User: The target is an acyl-CoA thioesterase from Amycolatopsis.

Target sequence: MEAPALQAPIRPDSSLSRRDRYPLWHDVPTRYGDLDPLGHVNNVAITRLYEEARVLFEQTLRQRHAFRPARGMLVQLNVHYLGETRYPEPVQIGTGIKRLGRASYTLAQAMYQGGRCVGVSDATVAHVPADGPGPLPDDFRSALETALLR

Starting minibinder: SKTEEEKERDEALDKLYVQLAAIQLKAAQNPDEDYSEEFKEGERLARKAGELDGEFTPEEIDEIVEFFLEMLRRIIEEAKKAKAAAQ

Backbone model:
């Protein structure tokens, strides 16, 4: 399931670019095939890099905690481009929980390359078990609580 | 630790995002139903969250509300298109 194409008109909280806000960091390689004609990583690829880091974030939490995967629906995604991303250097993506609700949560992410923040993003997930939206399982909630945005 | 206003904002956001998911699921099966009550609740929740955030002007709050209402319209429109394509 995919968020609508509209970009929220909200400017991001400027503190989301700070490296020290993020409890977990993952390196994600850039790919030559993701370059636009000007030689920069294209915006679609930027979205995939954030998604890769979200997958790695969950894997890191699972290494630390026993929980069942929670079935979720991405209901909103905001991506803000603050600088150009280049190849072949990898990006470093920090991830933390910006908001933890009863039945949904928002991850915030910052993307760094060469020590410079090149973007920020947030992604909101609603928990959707087979019977429709419902509360986050306690084990999953507990794992998310260990990775709150600072 | 959260202030009481931050807790209320987060509750409103949680309800709003759960409502978006619920509407997407319902509209997939019932795209031609009347969703005006869901629109009213979505507007109320989005405005409440925007006001409680404390960092938005009234004009920015109006834009946020319209953004969520447009998301709701698109969810229903896409569900109608999918139903028509399946027939």

Advisor: All structures and binding changes here are computed predictions, not laboratory measurements.

User: In the binder, Gln19 in helix 1 has no steady target contact, and Ile64 in helix 3 rests on target Ile10. With p.Gln19Phe and p.Ile64Leu, would binding remain the same?

Advisor: Yes, it is predicted to stay about the same, so the parent sequence stands. Phe19 finds no lasting partner, while Leu64, a similar hydrophobe, touches target Pro9 and Ile10.

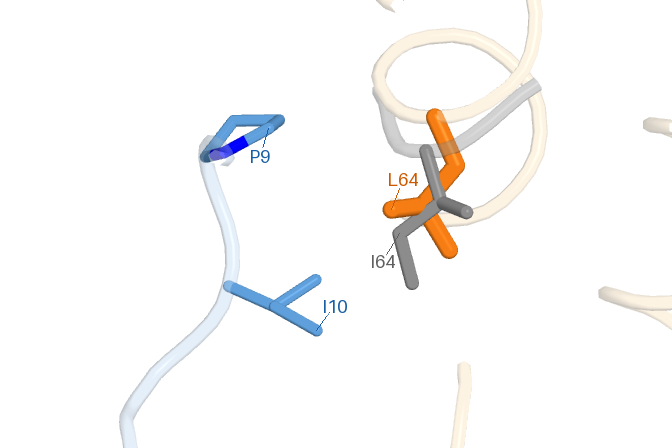
The p.Ile64Leu mutation beside target Pro9 and Ile10, with the old side chain gray, the new one orange and target residues blue. Throughout, dashed lines are the polar contacts of just the one model drawn; the text follows the consensus of the predictions, so the two can differ.

User: Binder Phe67, in helix 3, lies against target Leu6 and Gln7. Does p.Phe67Tyr make this a weaker binder?

Advisor: Not weaker; stronger, in the prediction, and this becomes the parent sequence. Tyr67 covers the target loop from Leu6 to Pro9 and hydrogen-bonds to target Gln76. Either the wider coverage or the bond could help in this setting.

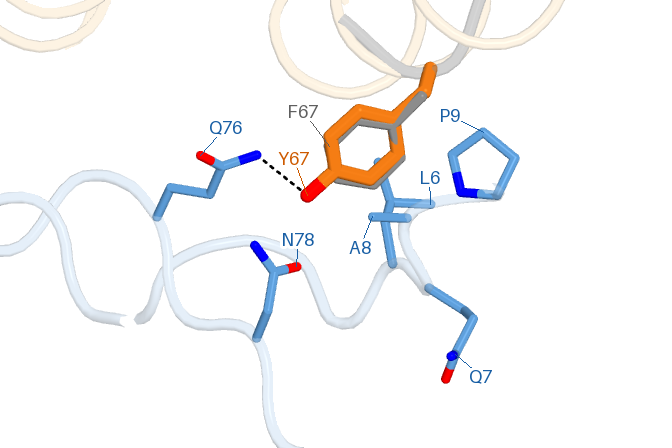
The p.Phe67Tyr mutation with target Leu6 to Pro9 and Gln76.

User: Binder Gln24 contacts target Met73, and binder Met71 grazes target Leu6 and Val75. Do p.Gln24Thr and p.Met71Lys weaken the interaction?

Advisor: No, the modelled interaction tightens, and both are carried forward. Thr24 keeps the Met73 contact. Lys71 leans on Leu6 and hydrogen-bonds to the Val75 backbone, which methionine cannot do. That may explain the gain, though the mutations are not separated.

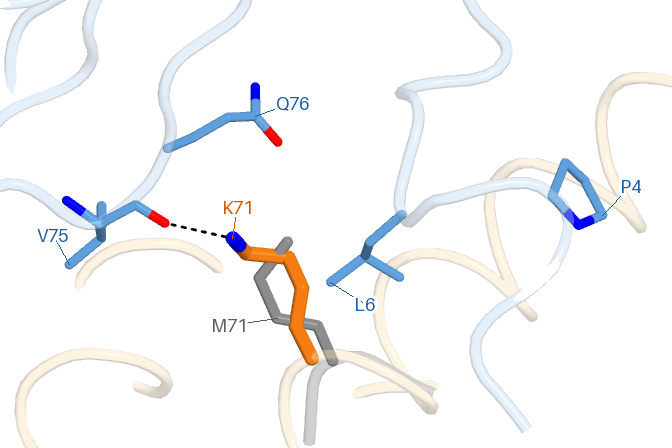
The p.Met71Lys mutation with target Leu6, Val75 and Gln76.

User: Binder Phe68 sits against target Gln76. If p.Phe68Tyr were the only difference from the parent sequence, would binding remain the same?

Advisor: Yes, predicted binding holds, and the mutation is not kept. Tyr68 has no steady target contact, suggesting that this touch on Gln76 matters little.

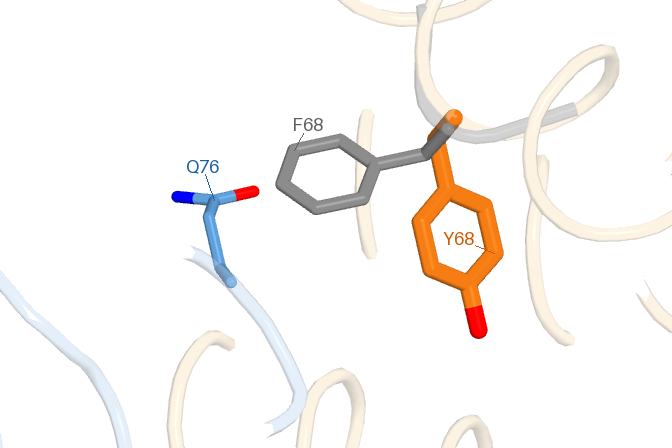
The p.Phe68Tyr mutation near target Gln76.

User: Binder Glu63 touches target Pro9. Is the p.Glu63Gln variant a weaker binder?

Advisor: Not weaker, just equivalent in the prediction, so Glu63 stays. Gln63 still meets Pro9, a contact that apparently needs no charge.

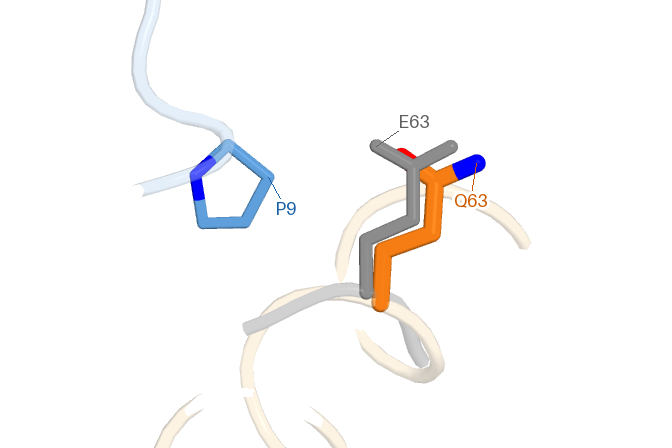
The p.Glu63Gln mutation beside target Pro9.

User: Binder Ala21, in helix 1, brushes target Met73, Val75, Ala126, Val128 and Pro133, while Glu63 rests on target Pro9. Do p.Ala21Phe and p.Glu63Thr weaken the interaction?

Advisor: Yes, the predicted interaction weakens greatly, and the variant is dropped. No reliable binding arrangement emerges. A phenyl ring may be too large for the hydrophobic space around Ala21, but threonine, which suits helices poorly, could share the blame.

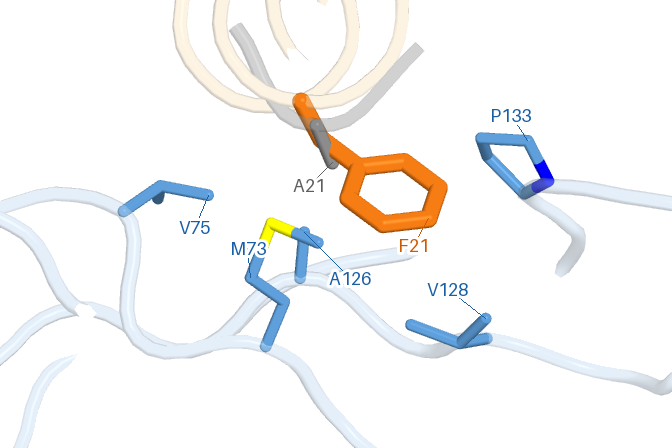
The p.Ala21Phe mutation among target Met73, Val75, Ala126, Val128 and Pro133.

User: Binder Asp14 nestles against the target's Gly101 to Ala103 loop, hydrogen-bonding to the backbone of Arg102, Ala103 and Ser104 and to the Ser104 side chain. Would binding remain the same with p.Asp14Ala?

Advisor: No, predicted binding falls sharply, so Asp14 stays. The variant cannot be placed with confidence. A carboxylate is well suited to a loop's backbone NH groups, and alanine likely removes that anchor.

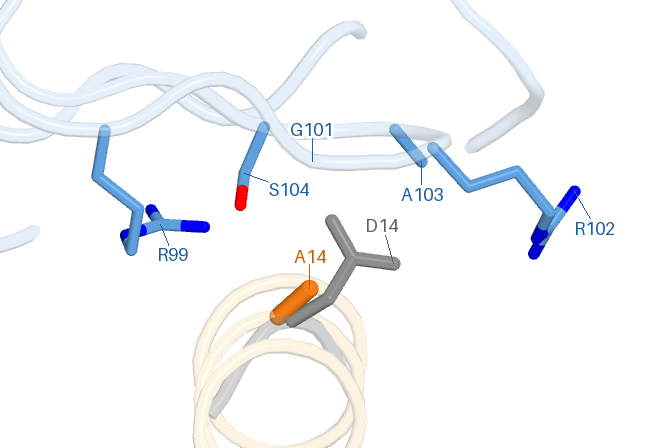
The p.Asp14Ala variant laid onto the earlier pose, with target Gly101 to Ser104.

User: Near that Asp14, binder Tyr17 lies across target Val75, Gln76, Arg99 and Thr124, hydrogen-bonding to Gln76. Do p.Asp14Ser and p.Tyr17Lys make a weaker binder?

Advisor: Yes, a much weaker one is predicted, and neither is kept. Again there is no dependable pose. Serine probably cannot replace the carboxylate, and lysine trades a broad ring for a positive charge near Arg99. Either might suffice.

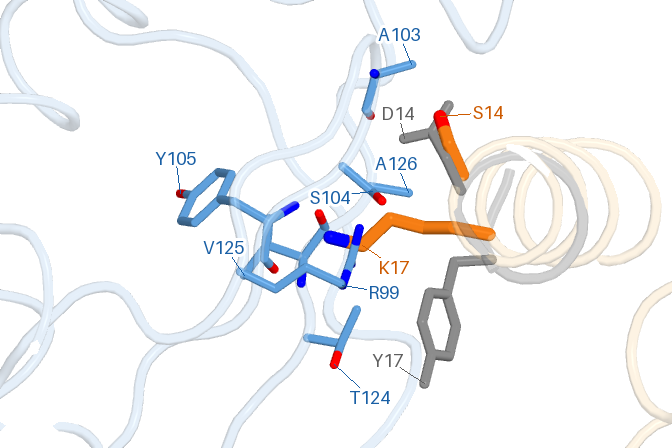
The p.Tyr17Lys and p.Asp14Ser variant laid onto the earlier pose, with target Arg99, Ala103, Ser104 and Thr124.

User: Binder Ile64 now touches target Pro9 and Ile10, and Tyr67 covers target Leu6 to Pro9. Do p.Ile64Leu and p.Tyr67Phe weaken the interaction?

Advisor: No, it is predicted to tighten, giving a new parent sequence. Leu64 touches Ile10, while Phe67 keeps the loop covered and meets target Gln76. Binder Lys71 gains a hydrogen bond to Gln76, as binder Tyr17 and Phe68 lose their bond and contact with it, respectively. Since leucine seemed neutral earlier and tyrosine helpful, the effect probably depends on context; the contacts offer no clear explanation.

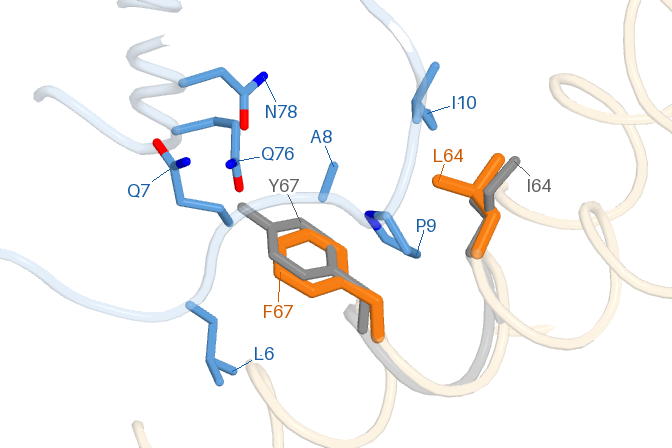
The p.Tyr67Phe and p.Ile64Leu mutations with target Leu6 to Ile10 and Gln76.

User: Binder Lys71 touches target Leu6 and Gln76, and hydrogen-bonds to Gln76 and the Val75 backbone. Would p.Lys71Ala leave binding the same?

Advisor: No, computed binding decreases, so Lys71 stays. Ala71 retains only Leu6. Binder Tyr17 and Phe68 return to Gln76, but apparently cannot make up for lysine's reach and hydrogen bonds.

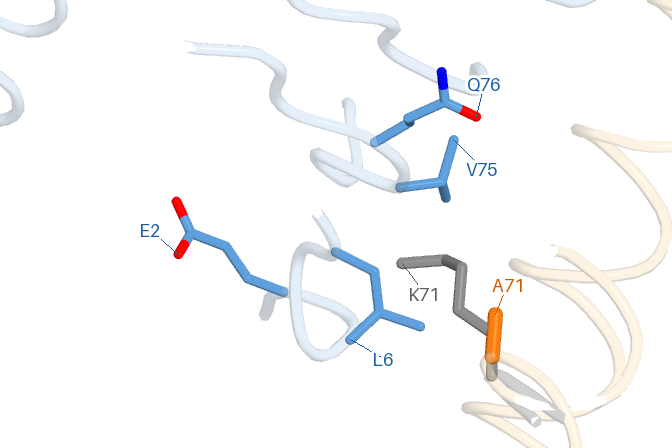
The p.Lys71Ala mutation with target Leu6, Val75 and Gln76.

User: Binder Leu13, in helix 1, leans on target Arg99. Does p.Leu13Gln give a weaker binder?

Advisor: Yes, a weaker one in the prediction, and it is set aside. Gln13 touches and even hydrogen-bonds to Arg99, but binder Tyr17 loses contact with that arginine. Nonpolar packing along its side chain may be worth more than the added bond.

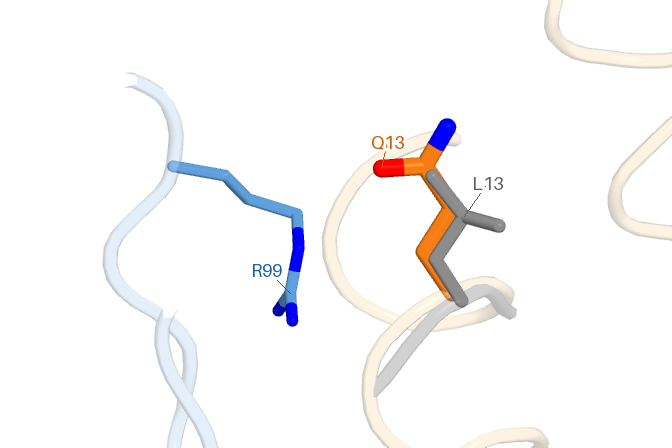
The p.Leu13Gln mutation beside target Arg99.

User: Binder Arg74, in helix 3, rests on target Leu6. Does p.Arg74Met weaken the interaction?

Advisor: No, the modelled interaction is essentially unaffected, and the parent sequence stands. Met74 also reaches Leu6, so a long side chain seems sufficient, charged or not.

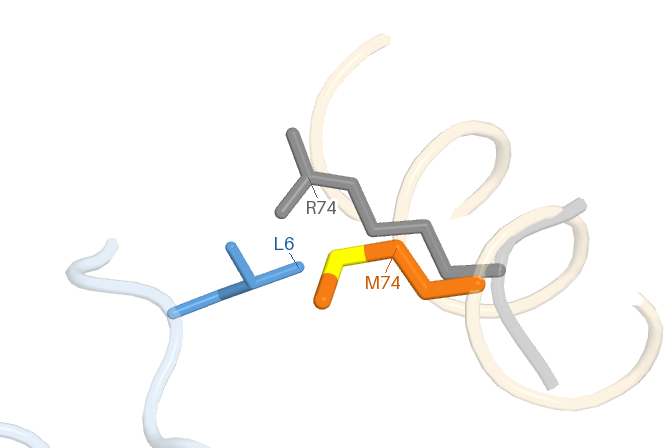
The p.Arg74Met mutation beside target Leu6.

User: Binder Phe67 spans target Leu6 to Pro9 and Gln76, while Lys71 bonds to target Val75 and Gln76. With p.Phe67Met and p.Lys71Arg, would binding remain the same?

Advisor: No, a steep drop is predicted, and both are discarded. Met67 touches only Gln7, and Arg71 keeps only the Val75 backbone bond. Binder Arg74 also leaves Leu6. The grip on the loop seems to unravel without the ring, though arginine may contribute.

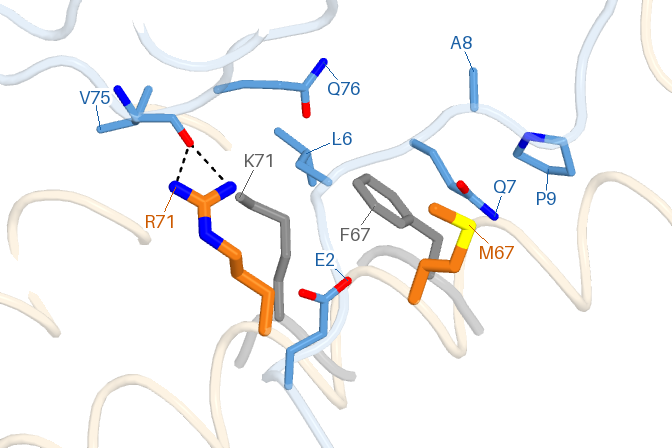
The p.Phe67Met and p.Lys71Arg mutations with target Leu6 to Pro9, Val75 and Gln76.

User: Binder Ala22 touches target Pro133, and Lys71 has those same bonds. Do p.Ala22Lys and p.Lys71Met make a weaker binder?

Advisor: Yes, predicted binding is weaker, so neither is adopted. Lys22 still meets Pro133, though binder Leu25 loses target Val128. Met71 touches target Leu6 and Gln76 without hydrogen bonds. This fits the alanine result at 71, but Lys22 could also carry a cost.

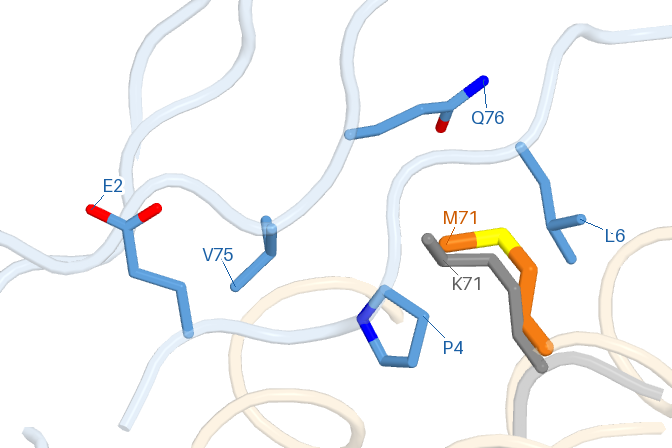
The p.Lys71Met mutation with target Leu6, Val75 and Gln76.

User: Binder Tyr17 lies on target Val75, Gln76, Arg99 and Thr124, and Phe67 on target Leu6 to Pro9 and Gln76. Do p.Tyr17Arg and p.Phe67Tyr weaken the interaction?

Advisor: Yes, severely in the prediction, and the variant is dropped. It has no trustworthy pose. Tyr67 was accommodated before, so Arg17 is the likelier cause: like lysine, it replaces the ring with a positive charge near Arg99.

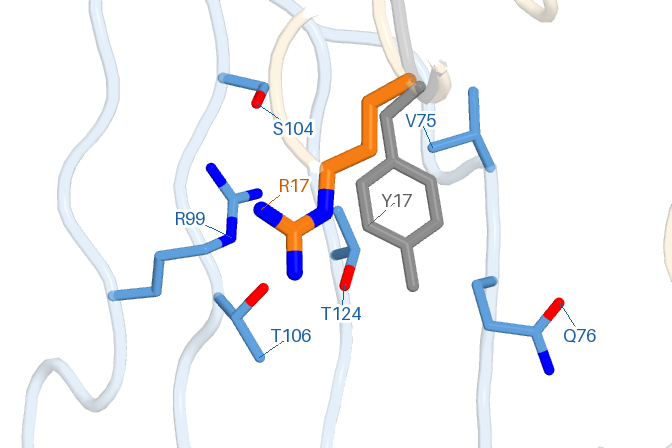
The p.Tyr17Arg variant laid onto the earlier pose, with target Val75, Gln76, Arg99 and Thr124.

User: In helix 1, binder Asp10 touches target Arg99, while Ile23 has no steady target contact. Would binding remain the same with p.Asp10Asn and p.Ile23Val?

Advisor: No, it is expected to increase, and both enter the parent sequence. Asn10 contacts Arg99 and hydrogen-bonds to it and to the target Leu100 backbone, while Val23 makes no lasting contact. An amide can donate as well as accept hydrogen bonds, a plausible advantage, although Asn10 is not tested alone.

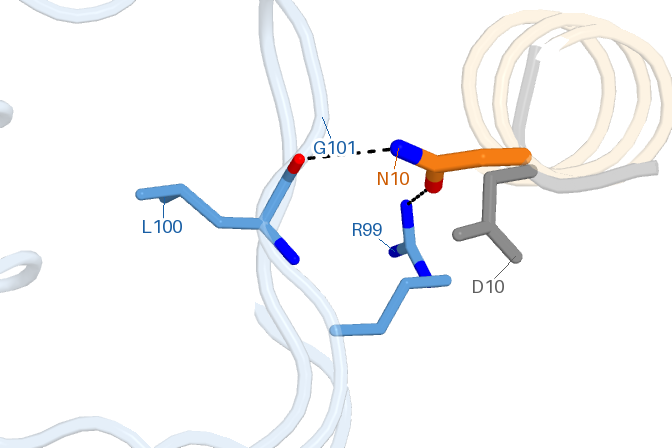
The p.Asp10Asn mutation with target Arg99, Leu100 and Gly101.

User: Binder Asn10 holds target Arg99 and Leu100, and binder Phe56, in a loop, rests on target Arg11. Do p.Asn10Gln and p.Phe56Arg give a weaker binder?

Advisor: Yes, a weaker one is predicted, so the parent sequence stands. The pose shifts. Gln10 touches Arg99 but lacks asparagine's hydrogen bonds, and Arg56 forms a salt bridge with target Asp122 while approaching the like-charged target Lys98. Binder Glu55 pairs with Lys98, but binder Glu60 loses its salt bridge to Arg11. The new charge pairs apparently fail to offset the losses, and either mutation could be responsible.

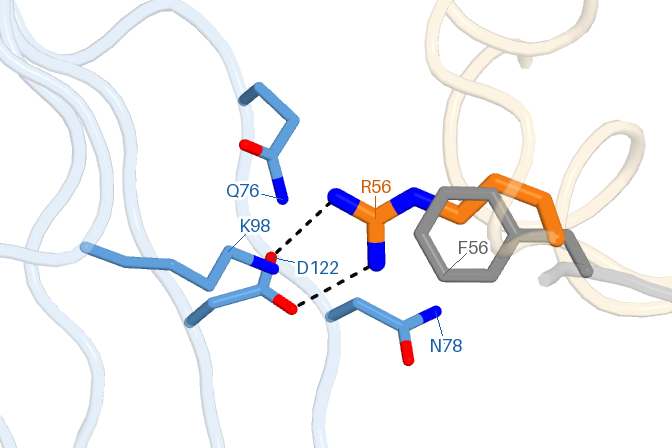
The p.Phe56Arg mutation, with the old binder laid onto the new pose, near target Lys98 and Asp122.

User: Binder Phe67 still covers target Leu6 to Pro9 and Gln76. Does p.Phe67Tyr alone weaken the interaction of this parent sequence?

Advisor: No, the predicted interaction is essentially unchanged, so Phe67 stays. Tyr67 covers the same loop, and both it and binder Tyr17 hydrogen-bond to Gln76. The ring seems to be what matters, with the hydroxyl's value depending on its surroundings.

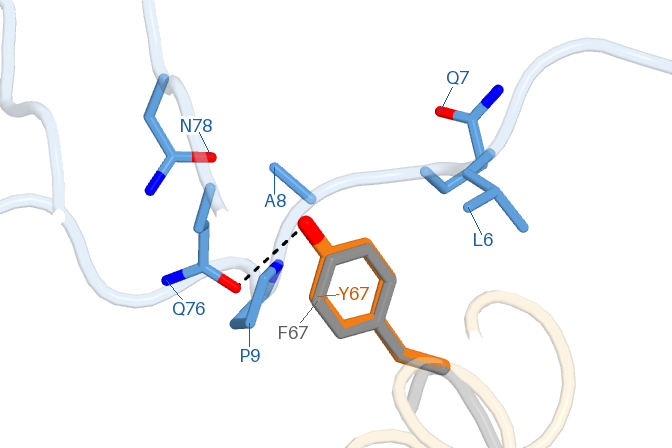
The p.Phe67Tyr mutation with target Leu6 to Pro9 and Gln76.

User: Which design is best overall?

Advisor: The best carries p.Asp10Asn, p.Ile23Val, p.Gln24Thr, p.Ile64Leu and p.Met71Lys. It has a confidently modelled interface and is predicted to bind far better than the starting design.

Its sequence is: SKTEEEKERNEALDKLYVQLAAVTLKAAQNPDEDYSEEFKEGERLARKAGELDGEFTPEEIDELVEFFLEKLRRIIEEAKKAKAAAQ

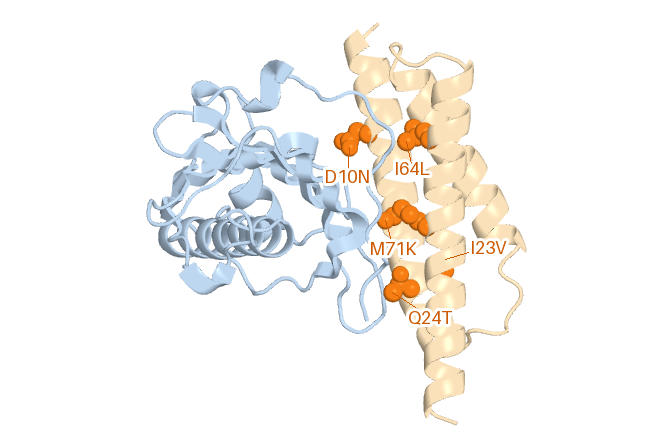
The whole final complex, with the target pale blue, the binder pale orange and side chains that differ from the start as orange spheres.

User: What does this target want from a binder?

Advisor: On binder helix 1, the predictions favor Asp14 to anchor the target backbone from Arg102 to Ser104, nonpolar Leu13 against target Arg99, and aromatic Tyr17 across target Val75, Gln76, Arg99 and Thr124. With less certainty, they favor Asn10 for bonding to target Arg99 and Leu100, and a small residue at 21. On helix 3, they favor an aromatic ring at 67 over target Leu6 to Pro9, and Lys71 to reach the target Val75 backbone. Binder positions 63, 68 and 74 tolerate glutamine, tyrosine and methionine, respectively.

The predictions argue against losing the carboxylate at 14, making 13 polar or shortening 71 to alanine. Paired mutations also suggest avoiding positive charge at 17 or 56, bulk at 21 and loss of the ring at 67.